Redesigning a minibinder against a flagellar hook basal-body protein

The surface this minibinder covered was mostly helical: a strip of leucines, isoleucines and valines, bordered by charged and polar side chains. It belonged to a flagellar hook basal-body protein from a Deltaproteobacteria bacterium, and the sequence used may be just one domain. All structures and binding effects here were computed, and none should be taken as an experimental finding.

Target sequence: MRIGYYEAALGSMQQLIREDVNANNLANAGTIGFKKTRIEFTDFLAMRSKTDLKAGPVHKTGAPLDLAIVGKGFFAVETPDGTLYTRAGNFSIDSEGTLVNSDGYPVLSSGGNVILPNQYVSIQPDGKIIDGKRVLGELQIVYFGKPEELVPVGGTYFKNDPDTNPSMTAEDFEILQGSIEESNVNIVSEIVQLIDTLRTFEAQQHSLKFFDQMNANVIEKTV

Starting binder, 93 residues: SYLERHMERLKRRAAKEIRKLKRIVRESKQPILIENLQFLIEILQTLQELFAEAEEQGMSDEELEEFLDKAEELIDIVKRIKKLNVEIWANKN

This is the structural model for those sequences.
């Protein structure tokens, strides 16, 4: 009579795994451009995490190099590990005039890195960067055939496998200068999910108590 | 305000429950009790981060009231699960 005991224990382990994912989402509820992860149970033998790419709220900051993408697409940045993608648009200029993100990685344009004379450039909705009458570059806004297959690699970054997930230049987006995209983690929704997790866990603990009492009774009768 | 005072009360309750859970974990030799109570500690630490985020975001009073009601419910569930786990595992070797 140990099958019910093992099933309840396995169910409790599934809730522990769900909480680890929920905790990561909540730790990033204030992280610019963060996209939450959810656990999907596709069948008995498969469990996978998926990134939820639903747009987060756009927050006006007034900073001229804070950029938000409205619509589909990602900023591309150049890192030592290759090109990574992010929705986080809190940019600045380094000492050489290179447009960089919060980690100091260059933000890519169609012509390579973007060099700016100062932070007071105009950034058009199509991603063109203008200083007076001169076009300084155009932000590379990338979209993917299978955006759900992007792999989170820490912070707000995503990696793509171009062999299995084709990339393309995004076409239905607008850049808002002076704004950032907030995390798509909704605080009230996340605490409701924690409550649901705990209620399931509580039910499983009651099941374990019941089967533990049954096992104790069996042991006593066989002594 | 009322909502701010309510949040501070719930923060203190969460911190108090974390301390109680950590004491039981330190004093227990039962691996399953330790594991389950550590899970509850993680839940409450996640709630503490949610309190910090709620203070930083411009939540409406309605959203904040709903969040605080849910936070209180969460703490109450944690306390019930703690009691249940102590009942199940406290007398096992």
């Amino acid at each position: 009579m140990r099958i019910g005991y093992y099933e309840a224990a396995l169910g409790s382990m599934q809730q522990l795994i769900r909480e680890d994912v929920n905790a990561n989402n909540l730790a990033n509820a204030g992280t610019i451009g963060f996209k939450k992860t959810r656990i999907e149970f596709t069948d008995f033998l498969a469990m996978r995490s998926k990134t939820d790419l639903k747009a987060g709220p756009v927050h006006k900051t007034g900073a001229p190099l804070d950029l938000a993408i409205v619509g589909k697409g990602f900023f591309a940045v150049e890192t030592p590990d290759g090109t990574l993608y992010t929705r986080a648009g809190n940019f600045s200029i380094d000492s050489e005039g290179t447009l960089v993100n919060s980690d100091g990685y260059p933000v890519l344009s169609s012509g390579g890195n973007v060099i700016l004379p100062n932070q007071y450039v105009s950034i058009q909705p199509d991603g063109k960067i203008i200083d007076g009458k001169r076009v300084l570059g155009e932000l590379q806004i990338v979209y993917f055939g299978k955006p759900e297959e992007l792999v989170p690699v820490g912070g707000t970054y995503f990696k793509n496998d171009p062999d299995t997930n084709p990339s393309m230049t995004a076409e239905d987006f607008e850049i808002l200068q002076g704004s950032i995209e907030e995390s798509n983690v909704n605080i009230v929704s996340e605490i409701v999910q924690l409550i649901d997790t705990l209620r399931t866990f509580e039910a499983q603990q009651h099941s374990l108590k019941f089967f533990d009492q049954m096992n104790a009774n069996v042991i006593e009768k066989t002594v | 305000s009322y909502l701010e005072r309510h949040m501070e009360r719930l923060k203190r309750r969460a911190a108090k429950e974390i301390r109680k859970l950590k004491r039981i974990v330190r004093e227990s030799k039962q691996p399953i009790l330790i594991e389950n109570l550590q899970f509850l500690i993680e839940i409450l630490q996640t709630l503490q981060e949610l309190f910090a985020e709620a203070e930083e975001q411009g939540m409406s009073d309605e959203e904040l009231e709903e969040f605080l009601d849910k936070a209180e419910e969460l703490i109450d569930i944690v306390k019930r699960i703690k009691k249940l786990n102590v009942e199940i595992w406290a007398n096992k070797n």

The binder initially laid its second and third helices along the target's Ile187, Ile191, Leu194, Ile195, Leu198 and Phe201, also reaching Leu26 on another helix. Each variant was made from the best design so far, called the parent, and compared with it.

1. The L74A variant seemingly had a higher predicted affinity than the starting design. Leu74, in the binder's third helix, had pressed against the target's Ile191, Leu194, Ile195 and Leu198, whereas alanine only grazed the last three. Elsewhere, binder Glu35 reached target Leu16 and binder Phe39 reached target Gln15 and Thr197, although some other contacts lapsed. Removing hydrophobic bulk usually costs binding, but here it may have let the helices settle differently. This variant became the parent.

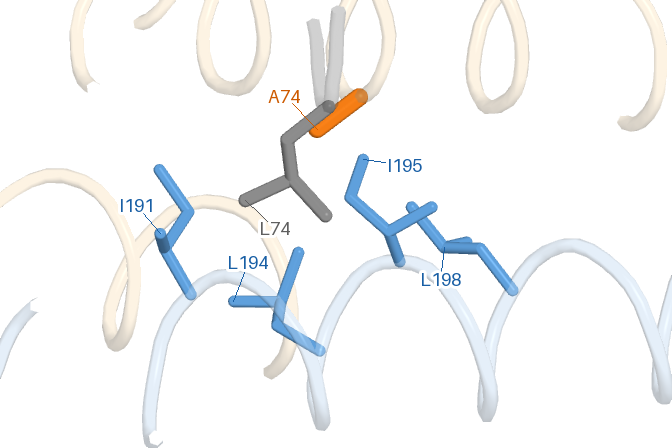
L74A beside target Ile191, Leu194, Ile195 and Leu198, with the old side chain gray, the new one orange and the target's residues blue. Only one of the repeated predictions is pictured each time, with dashes for its possible hydrogen bonds; the text follows the consensus of the predictions, so the two can differ.

2. Our model estimated that E49L left binding about the same. Glutamate and leucine at this second-helix position both rested against the target's Leu26. Leucine looks the more natural partner, but the nonpolar stem of glutamate may have served equally well. The parent was retained.

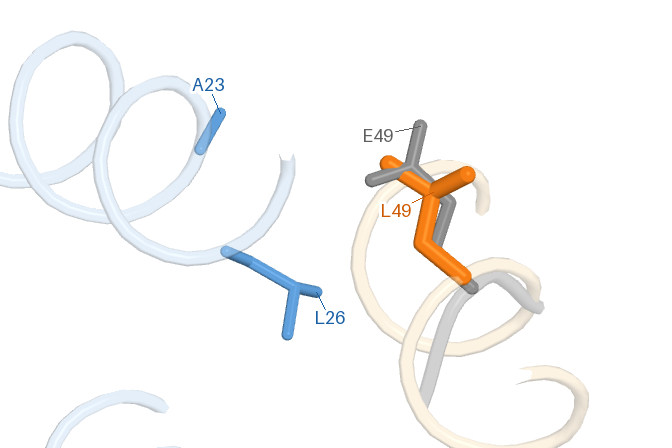
E49L with target Ala23 and Leu26.

3. The Q30N/S60P/A74L variant's predicted affinity probably sank below the parent's. Binder positions 30 and 60 lay in loops and had no lasting contact with the target before or after. Restoring Leu74 brought back close contact with target Leu194, Ile195 and Leu198, but undid the gains that binder Glu35 and Phe39 had made in the first variant. That agreed with a preference for alanine here, though the loop mutations could have contributed.

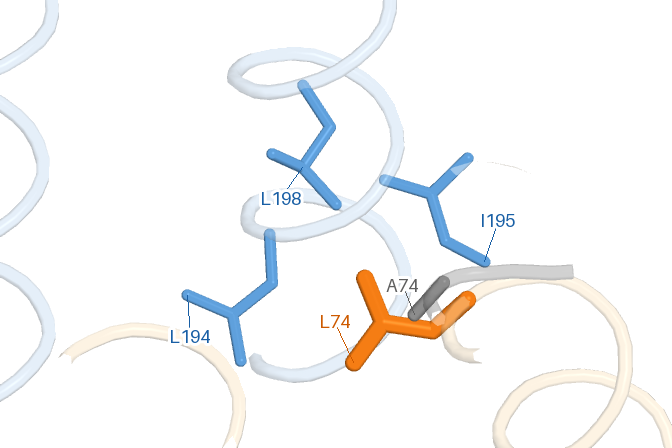
A74L with target Leu194, Ile195 and Leu198.

4. The binder was changed by A71N, and weaker predicted binding followed. Ala71, in the third helix, had only brushed the target's Ile191. Asparagine made fuller contact, but set a polar amide against a side chain that cannot hydrogen bond. The hydrogen bond from binder Asn36 to target Gln205 also disappeared. The extra size, the polarity or both may have been unwelcome.

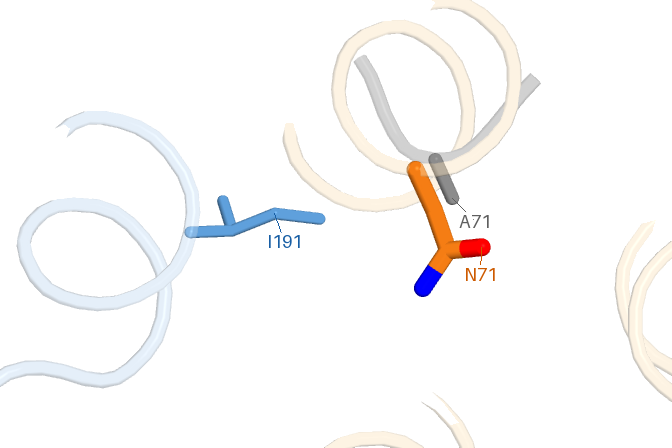
A71N with target Ile191.

5. With F67Y in place, the binder was predicted to underperform the parent. Phe67, in the third helix, had leaned on the target's Ile191, and tyrosine touched Ile187 as well. Its hydroxyl gained no hydrogen bond with the target, however, and binder Asn36 again lost its bond to target Gln205. A plain aromatic ring probably suited this oily patch better.

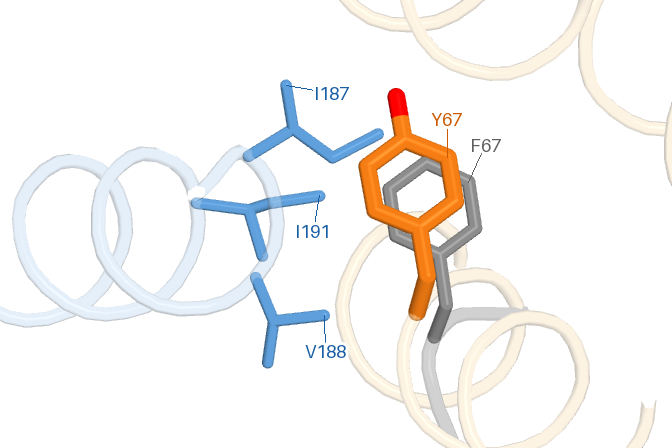
F67Y with target Ile187, Val188 and Ile191.

6. The I43F/T46V/L84I variant appeared to have a lower computed affinity than the parent. In the binder's second helix, Phe43 kept isoleucine's contacts with target Leu194 and Leu198 but exchanged Glu19 for Thr197. Binder Thr46 had hydrogen bonded to target Glu19, which valine cannot do, and Val46 only skimmed target Leu26 and Leu194. Binder position 84 met target Gln205, His206 and Lys209 with either side chain. The lost hydrogen bond was a plausible cost, but no mutation was tested alone.

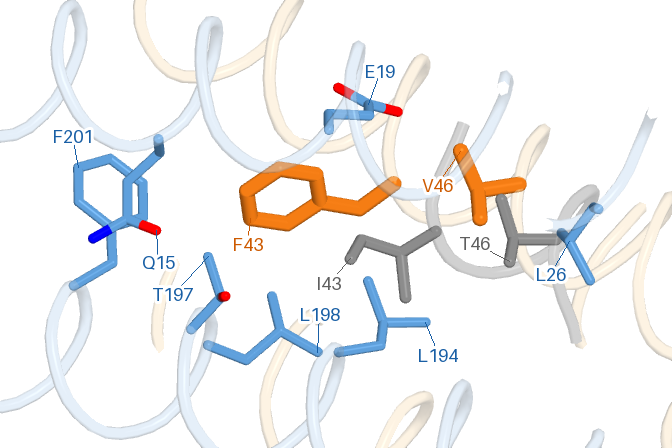
I43F and T46V with target residues including Glu19, Leu26, Leu194, Thr197 and Leu198.

7. Our model estimated that L50W diminished binding. Leu50, in the second helix, had fitted against the target's Leu26, Ile187 and Ile191. Tryptophan gave up Ile187 and reached Glu190 and Leu194, and the binder shifted on the target. Binder Asn36 left target Phe201 and Gln205 to hydrogen bond with Gln14. The broad, rigid indole was probably too large for the existing arrangement.

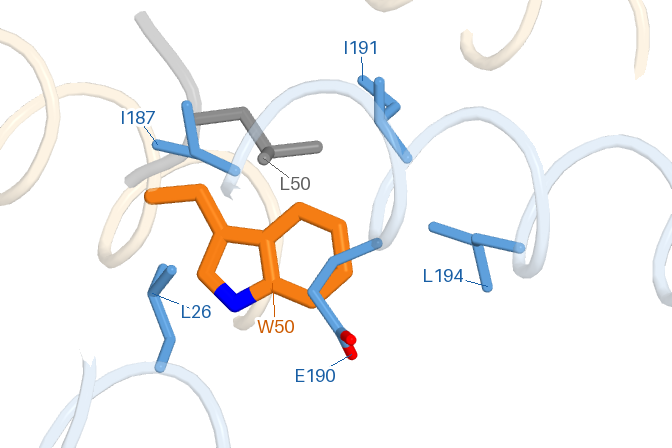
L50W with target Leu26, Ile187, Glu190, Ile191 and Leu194.

8. The F39Y variant's modelled affinity likely fell below the parent's. Phe39, in the second helix, had touched the target's Gln15, Leu16, Glu19, Thr197 and Phe201. Tyrosine added a hydrogen bond to the Gln15 backbone but lost Thr197, while binder Thr46 came away from target Leu194. The new bond may not have repaid the cost of taking a hydroxyl out of water.

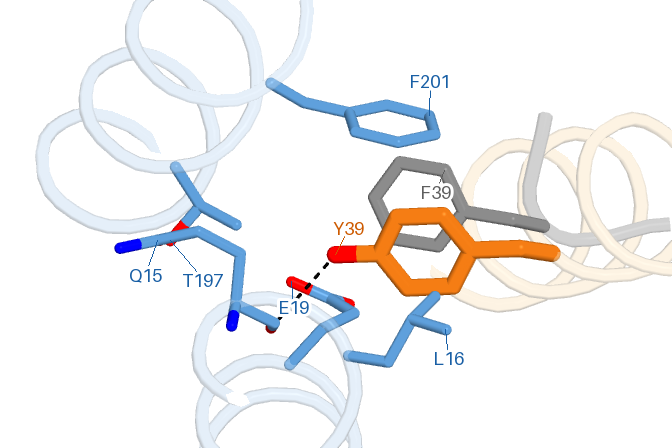
F39Y with target Gln15, Leu16, Glu19, Thr197 and Phe201.

9. The binder received L40R/L50R/I77L, and the predicted result was stronger binding. Binder Leu40 had scarcely reached target Leu198, whereas Arg40 formed a salt bridge with target Glu19. Arg50 kept contact with target Leu26 but let go of Ile187 and Ile191; unlike tryptophan, arginine is flexible and can turn its tip toward water. In the third helix, Leu77 retained target Leu198 and traded Glu202 for Ile195 and Arg199. Binder Thr46 gained target Leu26 and Ala27, while binder Asn36 lost target Phe201 and Gln205. The salt bridge was an attractive explanation, but the credit could not be divided. All three mutations passed into the new parent.

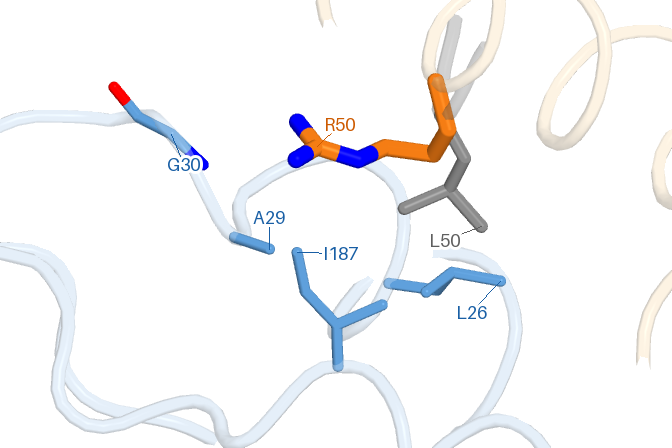
L50R with target Leu26, Ala29, Gly30 and Ile187, the old binder laid onto the new pose.

10. Carrying F39V/R40Y/A71F, the binder fell short of the parent in predicted binding. Binder Val39 still touched target Leu16, as phenylalanine had. Tyr40 replaced the salt bridge to target Glu19 with a hydrogen bond and also lay against target Leu198 and Phe201. Phe71, like alanine, hardly met target Ile191. Giving up the charge pair may have hurt, though either of the other mutations could also have been responsible.

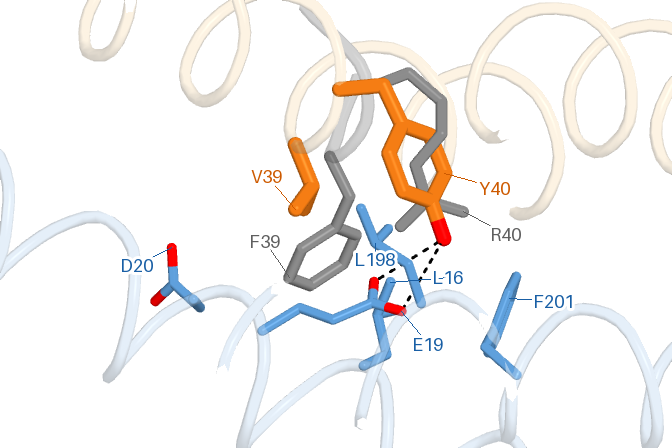
R40Y and F39V with target Leu16, Glu19, Asp20, Leu198 and Phe201.

11. The I81F variant's predicted affinity was seemingly far below the parent's. Ile81, in the third helix, had nestled among the target's Leu198, Phe201 and Glu202. With phenylalanine, the binder could no longer be placed reliably, so there were no new contacts to interpret. The ring may simply have been too big for the space.

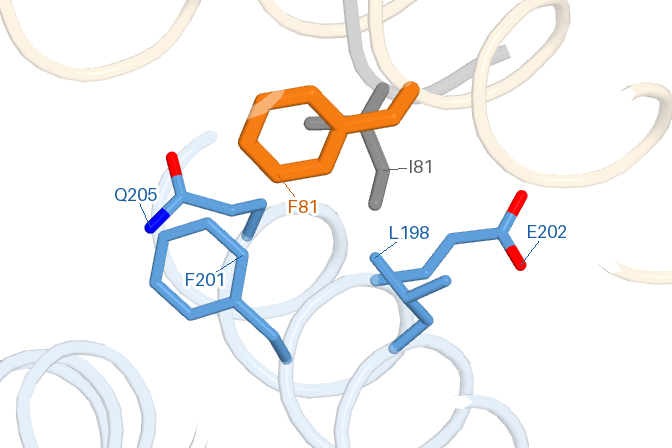
I81F with target Leu198, Phe201, Glu202 and Gln205.

12. Our model estimated that I81S weakened binding. Serine kept only a faint contact with the target's Phe201, abandoning Leu198 and Glu202, and binder Asn85 lost its hydrogen bond to target Gln205. Together with the previous variant, this suggested a site that needed hydrophobic filling of about isoleucine's size.

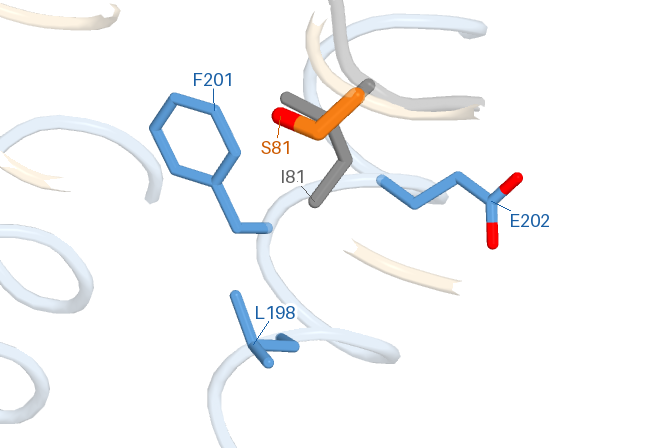
I81S with target Leu198, Phe201 and Glu202.

13. The E73K variant's computed affinity probably dropped far below the parent's. Glu73, in the third helix, had lain against the target's Ile195 and formed a salt bridge with Arg199. The lysine variant had no dependable bound arrangement. Reversing the charge presumably replaced attraction to Arg199 with repulsion.

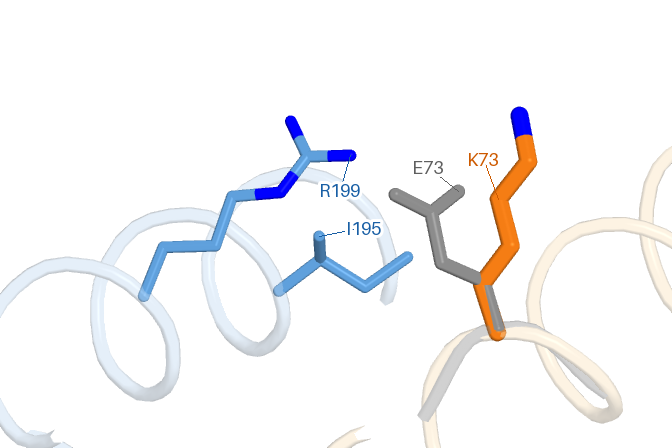
E73K with target Ile195 and Arg199, the variant laid onto the parent's pose.

14. The binder was altered by A71W, and predicted binding was impaired. Tryptophan did not keep even alanine's light touch on the target's Ile191. Binder Leu47 gained target Ile191 and Leu194, while binder Glu66 lost target Val188. These contacts did not clearly explain the result, but every variant with a larger residue at position 71 had fared worse.

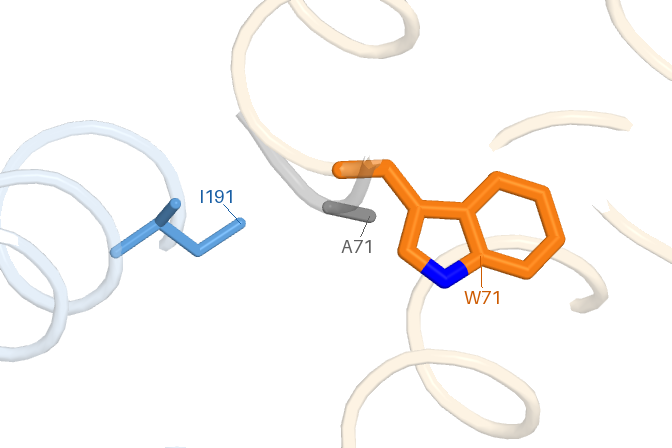
A71W with target Ile191.

15. With E49L in place, the binder was predicted to outperform the parent. Binder Glu49 had been only just in reach of the target's Ala27, and leucine settled against it, while binder Gln57 gained target Ile187. The same mutation had been neutral in the second variant, where it touched target Leu26. The intervening L40R/L50R/I77L mutations had apparently created a setting where a nonpolar side chain paid off. E49L was kept.

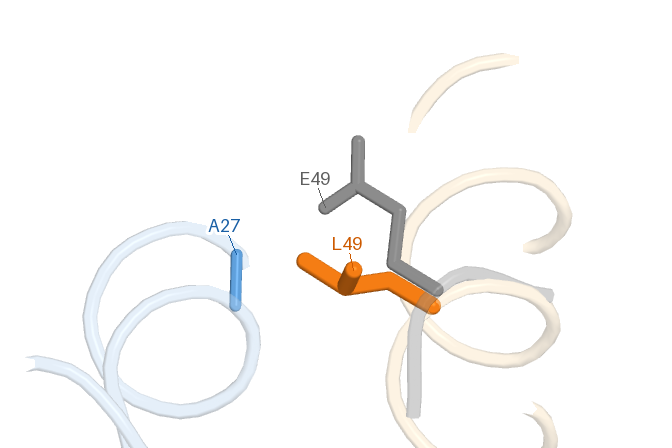
E49L with target Ala27.

The best design overall was L40R/E49L/L50R/L74A/I77L, with a confidently modelled interface and far better predicted binding than the start.

Final binder: SYLERHMERLKRRAAKEIRKLKRIVRESKQPILIENLQFRIEILQTLQLRFAEAEEQGMSDEELEEFLDKAEEAIDLVKRIKKLNVEIWANKN

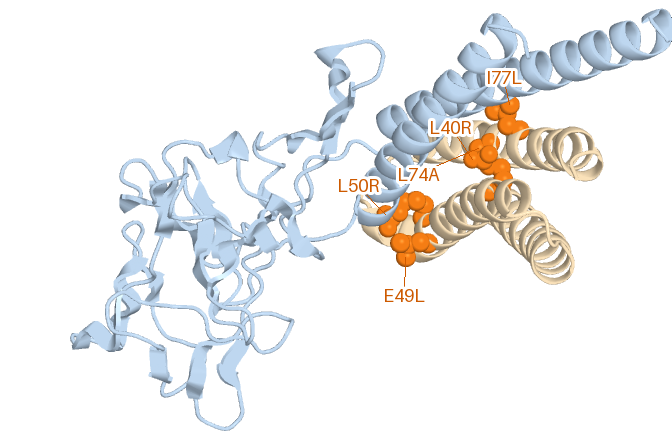
The whole final complex, with the target pale blue, the binder pale orange and the side chains that differ from the start as orange spheres.

For this target, the predictions favored nonpolar side chains of carefully matched size along the hydrophobic strip. On the binder, that meant phenylalanine at 67 against target Ile187 and Ile191, isoleucine at 81 against target Leu198 and Phe201, and small alanines at 71 and 74. Binder Ile43 and Leu77 also covered target Leu198, though neither was varied alone.

Around the strip, the predictions favored complementary charges, most clearly binder Glu73 opposite target Arg199. The best design also paired binder Arg40, Arg80, Glu87 and Lys92 with target Glu19, Glu202, Lys209 and Asp212, respectively, and binder Asn85 with target Gln205, but their separate contributions were not established. Binder Leu49 covered target Ala27, and binder Arg50 hydrogen bonded to the backbone of target Leu26 and Ala27. Binder Glu42 remained near the like-charged target Asp20, an untested possible weakness.

The predictions argued most strongly against a positive charge at binder position 73 or a large ring at 81. They also disfavored serine at 81, tryptophan at 50, larger residues at 71, and tyrosine in place of phenylalanine at 39 or 67.